The target is the Halobacterial output domain-containing protein from Natrinema, or possibly one domain of it.

Target sequence: MIVRQIEGSDSPSQTVLRAVATETNTPVLELEPLYDTIDPEALNTLVTGNGAVRVAFDYQDFTVTVDAERVVLE

Starting antibody Fv, numbered sequentially along each chain: VH: EVQLVESGGGLVQPGGSLRLSCAASGFDLDPFSIHWVRQAPGKGLEWVAYIFIAISSTSYADSVKGRFTISADTSKNTAYLQMNSLRAEDTAVYYCARANLLSMLTRDGLVAGFFNYWGQGTLVTVSS VL: DIQMTQSPSSLSASVGDRVTITCRASQSISNKLAWYQQKPGKAPKLLIYSASRLRSGVPSRFSGSRSGTDFTLTISSLQPEDFATYYCQQYNSLPATFGQGTKVEIK

Backbone model:
Amino acid sequence: MIVRQIEGSDSPSQTVLRAVATETNTPVLELEPLYDTIDPEALNTLVTGNGAVRVAFDYQDFTVTVDAERVVLE
Amino acid sequence: EVQLVESGGGLVQPGGSLRLSCAASGFDLDPFSIHWVRQAPGKGLEWVAYIFIAISSTSYADSVKGRFTISADTSKNTAYLQMNSLRAEDTAVYYCARANLLSMLTRDGLVAGFFNYWGQGTLVTVSS
Amino acid sequence: DIQMTQSPSSLSASVGDRVTITCRASQSISNKLAWYQQKPGKAPKLLIYSASRLRSGVPSRFSGSRSGTDFTLTISSLQPEDFATYYCQQYNSLPATFGQGTKVEIK
């Protein structure tokens, strides 16, 4: 289980990409496009909007869980 | 390990009701979309319904709309399919599945995804 | 609704054969197509998503391709465990819709 805090200048979707890139030792541009798994703008809108929304999906052999505060890779 | 286990299938007369359960283990239901997909004997696959608990979003195939209700109980980590006014054409193996794609431009939308985890299925037979 | 027309409905093949199954969408679905393998009495198993991406753990003899609205699943050298029914599925829009299936049988 890997936990990444969402930094103030990054979106949730960017945090997903950076976390996966780090854990796989793979440049972000070489990862499969996130939009083939989940719409990054829709993800960002859901988790940063009003309410306590938590979204999960499978990406790059991780189960990814995202909310307004952090990204969890399992 | 991710697992989904369906239960509640059986033999029922036309016009009757059944409730199917989908018990999840190895993950929490609420941040995922959970779908029901059915397969009539000797036939192909048909999507039935989804629930995305995080935003209370549900959708149904036209063939079951108004008769089936999908729900979940997060304290039991279980999704349910309440099937009312059953017809012979509802006879099928019912699978629950965890979808991997969420394509929403609004809070209320969910585009059907592909299904990377499936339960073993439960048989519903609707017969006089 | 988007119709998925899958062909052939069945085929007979020998171990080691190259097998090709096609699926055509009634309208554009981008690359939002998945392929499943199903054995009797079992749930479908995901093989391929995004038209051509192999699910982790799926053997490399499986591949997928897209040409416009035509999609192809290829098994480069058929193995005994590959005798099954295969389904395509579009996930571009609701309702999700599946092809009718292709049964791959031993010759």

All structures and binding effects here come from computed models of the complex, and none is measured.

With VH P31->T + F52->R + R107->N, this binder is predicted to grip the target far worse. No reliable pose emerges. In the parent, VH P31 lies against target R54, V55 and A56 and makes a backbone hydrogen bond with A56, while VH F52 rests on V55. Polar replacements may suit this largely nonpolar strand poorly. VH R107 has no steady contact to lose.

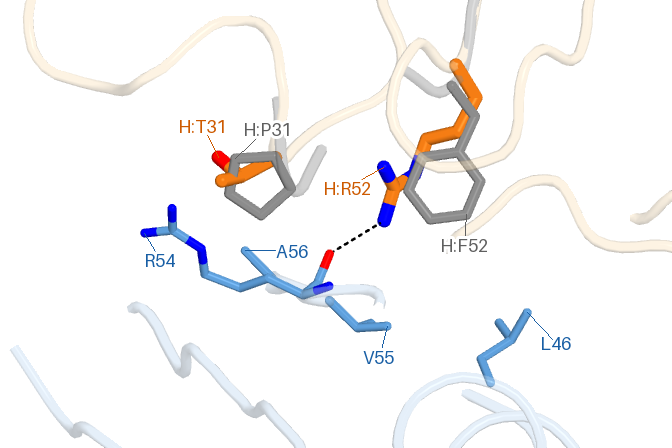
VH P31->T and F52->R near target R54, V55 and A56, with old side chains gray, new ones orange and target residues blue. In every panel, a dashed line is a polar contact in that particular model; the text goes by what most predictions agree on, which may be fewer bonds.

The short version for VL N31->I + Y49->M + R53->L: likely much worse binding. The model cannot place this variant confidently. In the parent, VL N31 and Y49 hydrogen-bond to target D36 and E32 respectively, and VL R53 forms a salt bridge with D36. Hydrophobic replacements presumably leave these acids without partners.

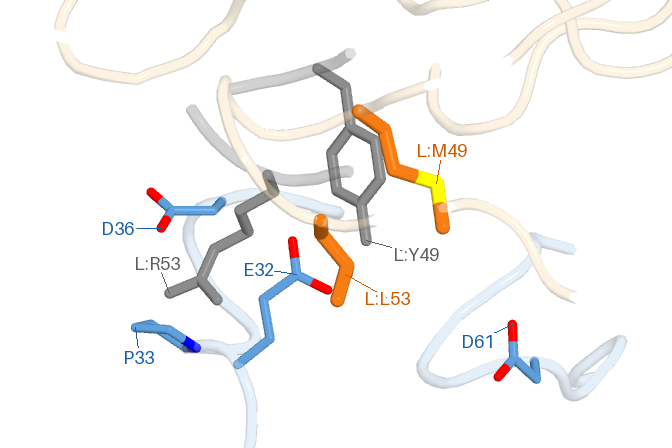
VL R53->L and Y49->M near target E32, D36 and D61.

When you put VH P31->I + L102->A + N116->G into the binder, predicted affinity falls sharply. The pose becomes uncertain. Glycine cannot keep the side-chain hydrogen bond from VH N116 to target D58. VH P31 and L102 bond through their backbones, to target A56 and D39, so changing them may disturb loop shape.

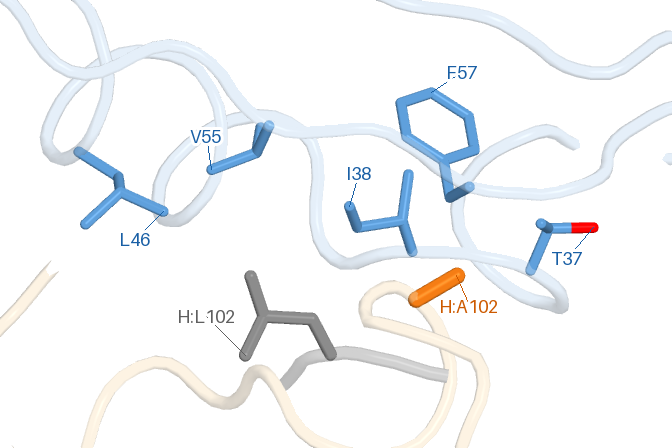
VH L102->A near target I38, L46 and V55.

Once VH D28->T + F52->N + L105->Q is introduced, the design becomes a much weaker binder in the model. It has no dependable pose. Threonine lacks the charge that pairs VH D28 with target R54, and asparagine is a poor substitute for VH F52 against V55. VH L105 only grazes target A42 in the parent.

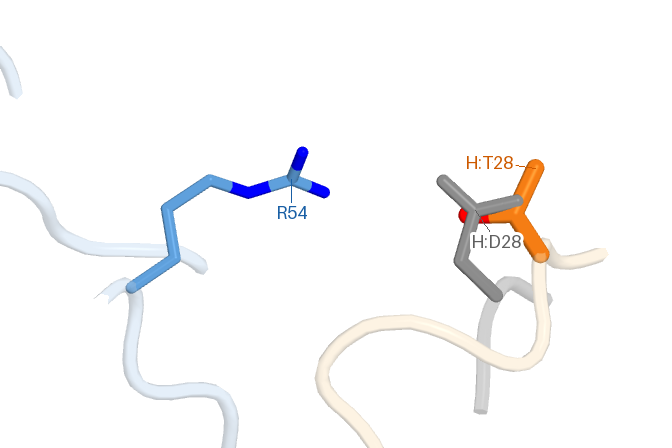
VH D28->T beside target R54.

With VH F52->I + VL N31->E + VL R53->K, the expected grip is far worse. The placement is unreliable, although two mutations keep their general chemistry. The third puts an acid where VL N31 hydrogen-bonds to target D36, so repulsion is a plausible contributor.

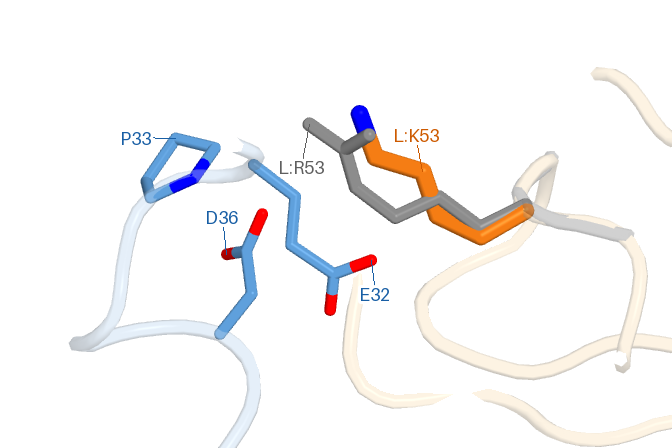
VL R53->K, overlaid on the parent's pose, near target E32, P33 and D36.

The short version for VH I55->V + VH N116->H + VL R53->Y: likely worse binding. The shorter VH V55 keeps target L46 but loses V53, and VH H116 still hydrogen-bonds to D58. VL Y53 lies along target E32, P33 and D36, trading the D36 salt bridge for a hydrogen bond. VH L105 also replaces M104 against target L46. The lost reach and charge may outweigh the added packing.

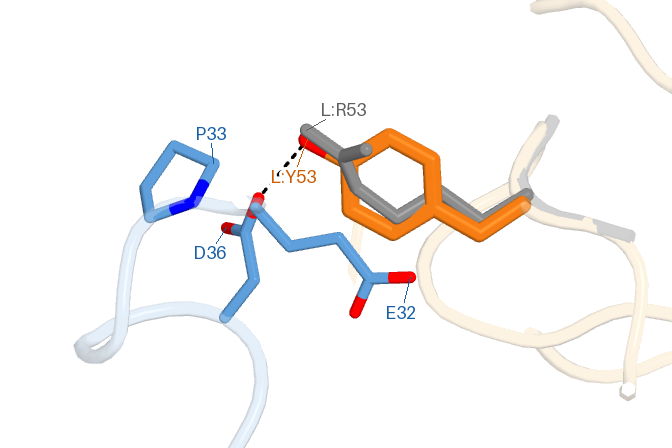
VL R53->Y against target E32, P33 and D36.

When you put VH L101->R + VL S50->K + VL R53->H into the binder, predicted affinity rises. VH L101 only brushes target T37 and I38, whereas arginine rests on T37 and hydrogen-bonds to the D36 backbone at this helix. VL K50 leaves serine's contact with target D36 for a salt bridge with E32, while VL H53 gives up the D36 bridge and barely reaches E32.

Elsewhere, VH L102 replaces F52 against target V55, VH A54 meets V53, VH N100 now bonds backbone to backbone with D58, and VL N31 loses its bond to D36. The two new positive side chains plausibly suit this acidic surface, though neither is tested alone. This variant becomes the parent.

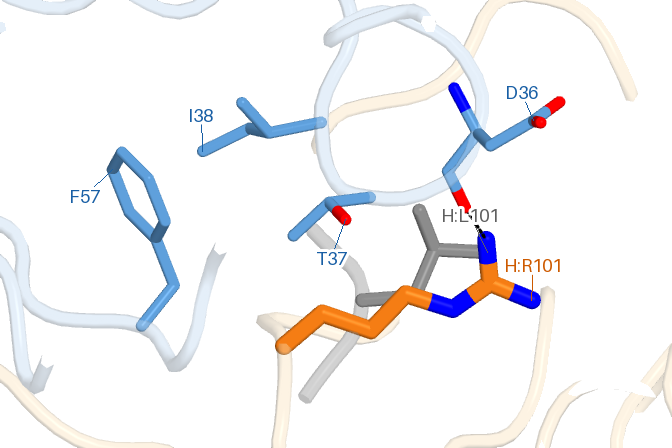
VH L101->R near target D36, T37 and I38.

Once VH P31->L + L105->V + R107->K is introduced, the design is modelled as a much weaker binder. No convincing pose is found. VH L105 and R107 hardly engage the target in the parent, so suspicion falls on losing the proline, whose rigid ring may shape CDR-H1 against the target strand.

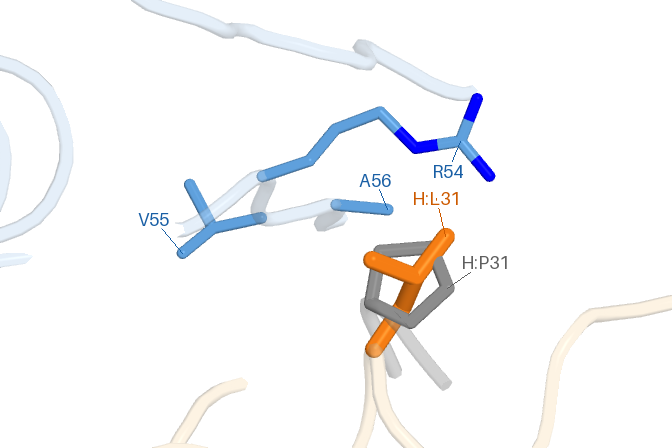
VH P31->L near target R54, V55 and A56.

With VH P31->D + R98->H + R101->N, the binder is predicted to hold the target far less well. Its position is unresolved. Besides the proline, two arginines go. Mostly neutral histidine is unlikely to replace the salt bridge from VH R98 to target D58, and asparagine at VH 101 may be too short to reach the D36 backbone.

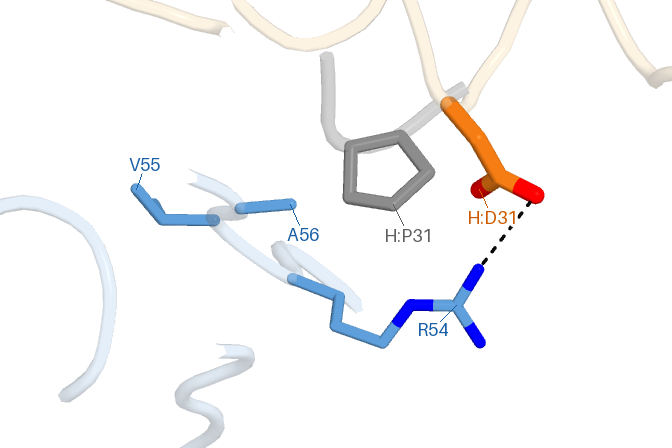
VH P31->D near target R54, V55 and A56.

The short version for VH R101->K + VL K32->R + VL K50->S: likely much worse binding. VH K101 keeps arginine's contacts with target D36 and T37, and VL R32 keeps lysine's salt bridge with D36. VL S50, however, loses the bridge to target E32, and VH A54 slips off V53. The missing charge is the most visible suspect, but it may not explain so large a drop.

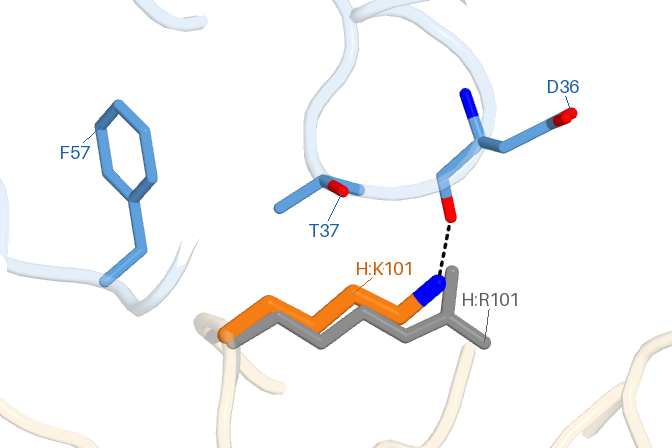
VH R101->K near target D36 and T37.

When you put VH L102->I + VH R107->Y + VL K32->R into the binder, computed affinity falls. VH I102 keeps target V55 and adds I38, while VH Y107 loses arginine's faint touch on D39. VL R32 barely reaches target D36, where lysine makes a salt bridge. That loss may contribute here, although the same mutation keeps the bridge in the previous variant.

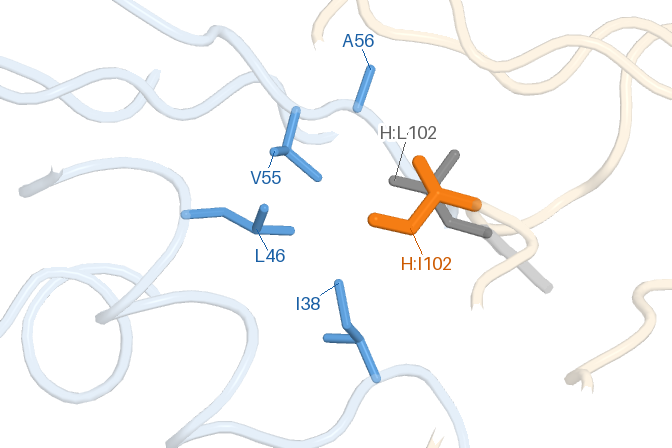
VH L102->I near target I38, L46 and V55.

Once VH P31->D + L102->I + L105->R is introduced, the design becomes a far weaker binder by prediction. The model settles on no trustworthy pose. Isoleucine at VH 102 has already been modelled against target V55, which points toward the lost proline or the new charge at VH 105, a position with no steady contact in the parent.

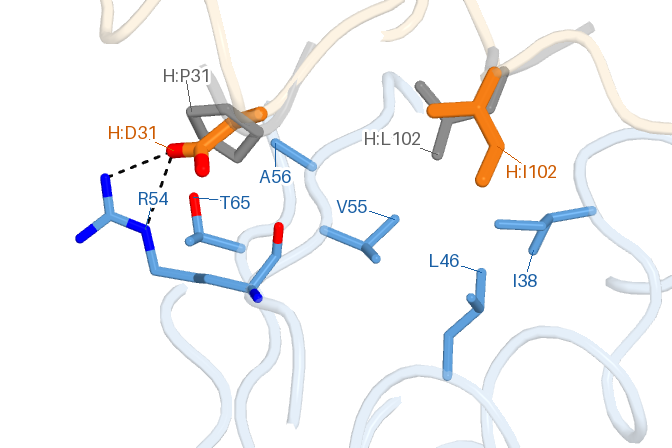
VH P31->D and L102->I near target I38, R54, V55 and A56.

With VH N100->Y + R101->H + L105->Y, the predicted grip is much poorer. The docking is uncertain. VH N100 sits against target D58 and bonds to its backbone, and VH R101 reaches the D36 backbone. Bulky rings may crowd this loop or miss those partners.

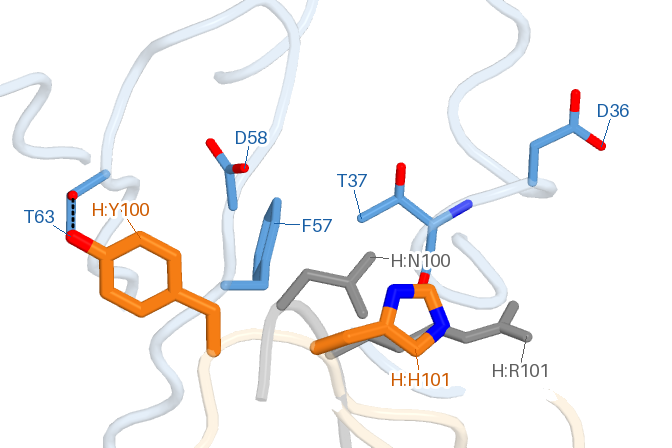
VH N100->Y and R101->H near target D36, T37 and D58.

The short version for VH L102->I + VH N116->T + VL H53->R: likely better binding. VH I102 stays on target V55. VH T116 hydrogen-bonds to D58, which the parent's asparagine scarcely reaches, and the restored VL R53 turns a glancing contact with target E32 into a salt bridge. VH R101 adds a bond to the target T37 backbone, while VH A54 loses V53. The new polar contacts probably help, though no mutation is isolated. This variant is the new parent.

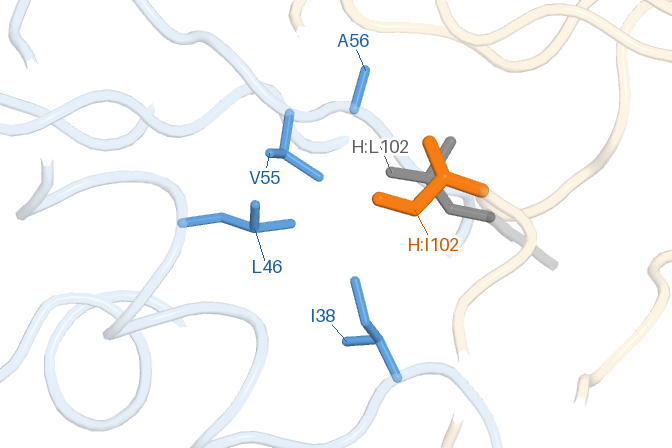
VH L102->I near target I38, L46 and V55.

When you put VH P31->I + VH D108->K + VL K32->R into the binder, expected affinity drops steeply. No clear pose remains. In this parent, VH D108 and VL K32 only skim target Y35 and D36 respectively. Disturbing the proline's fit against target R54, V55 and A56 is again a plausible cause.

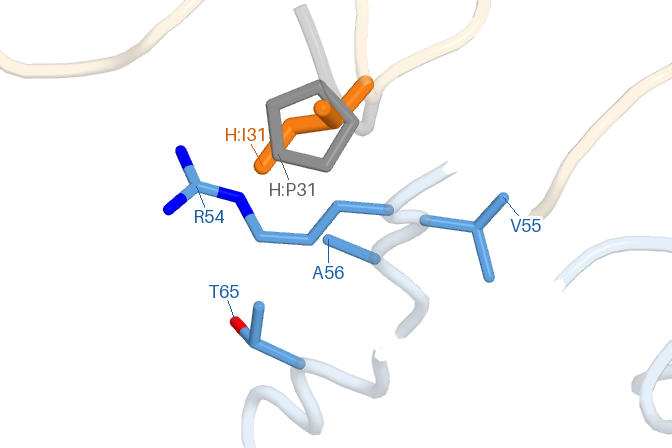
VH P31->I near target R54, V55 and A56.

Once VH D30->L + N100->G + I102->L is introduced, the model makes this a much weaker binder. It cannot be docked with confidence. Leucine at VH 102 already served in earlier parents. Likelier causes are the lost salt bridge from VH D30 to target R54, and a flexible glycine loosening the backbone pairing with target D58.

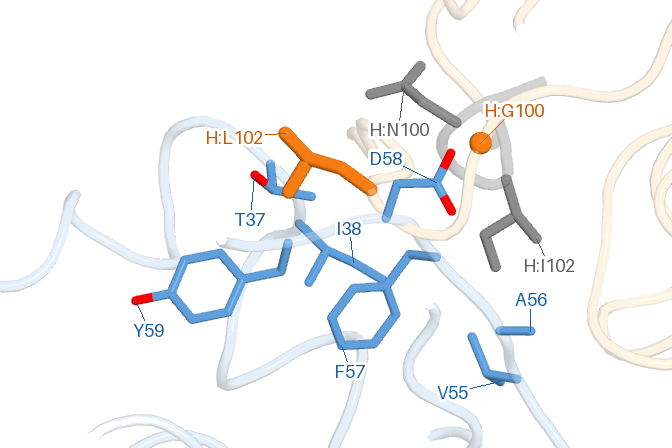
VH I102->L and N100->G, overlaid on the parent's pose, near target V55, F57 and D58.

With VH P31->I + VH R101->L + VL K32->R, the binder is expected to grip far worse. Its pose is again in doubt. The proline is gone, and leucine's side chain cannot make the hydrogen bonds that VH R101 offers the backbone of target D36 and T37. VL K32 has little contact to lose.

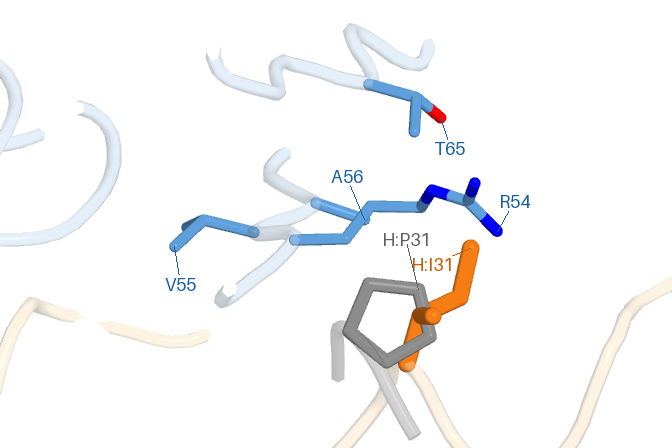
VH P31->I beside target R54, V55 and A56.

The best design overall carries VH L101->R + VH L102->I + VH N116->T + VL S50->K, with VL R53 back as it began. It has a confidently modelled interface and is predicted to bind far better than the start.

Final sequence: VH: EVQLVESGGGLVQPGGSLRLSCAASGFDLDPFSIHWVRQAPGKGLEWVAYIFIAISSTSYADSVKGRFTISADTSKNTAYLQMNSLRAEDTAVYYCARANRISMLTRDGLVAGFFTYWGQGTLVTVSS VL: DIQMTQSPSSLSASVGDRVTITCRASQSISNKLAWYQQKPGKAPKLLIYKASRLRSGVPSRFSGSRSGTDFTLTISSLQPEDFATYYCQQYNSLPATFGQGTKVEIK

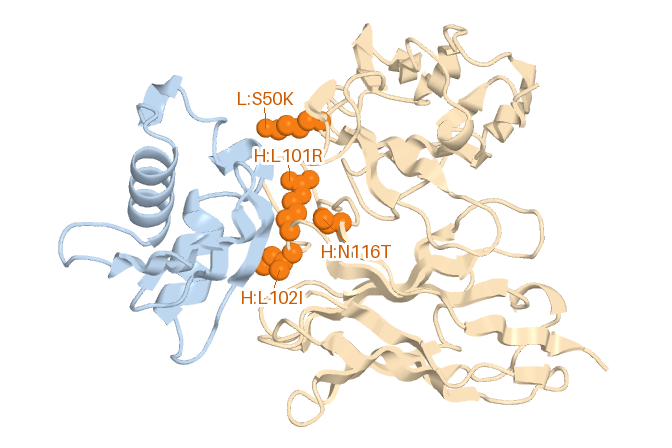
The whole final complex, with the target pale blue, the binder pale orange and side chains that differ from the start as orange spheres.

The predictions favor a binder that follows the target's strand and matches the charges around it. Acidic VH D28 and D30 pair with target R54, VH P31 and N100 make backbone bonds with A56 and D58, and VH R98 and T116 also engage D58. Nonpolar side chains cover the rest: VH F32 on target A56 and T63, VH I102 on V55, VH I55 on L46, and VH M104 on A42 and L46.

Around the target's acidic patch, the models prefer long, positive side chains. VH R101 bonds to the backbone of D36 and T37, VL K50 bridges E32 and D36, and VL R53 bridges E32. VL Y49 adds a hydrogen bond to target D61.

The predictions argue against replacing VH P31, since every variant that does so loses a reliable pose. They also discourage removing the acids facing target R54, or leaving target E32, D36 and D58 short of polar partners. Because mutations always come in groups, each of these preferences is an inference.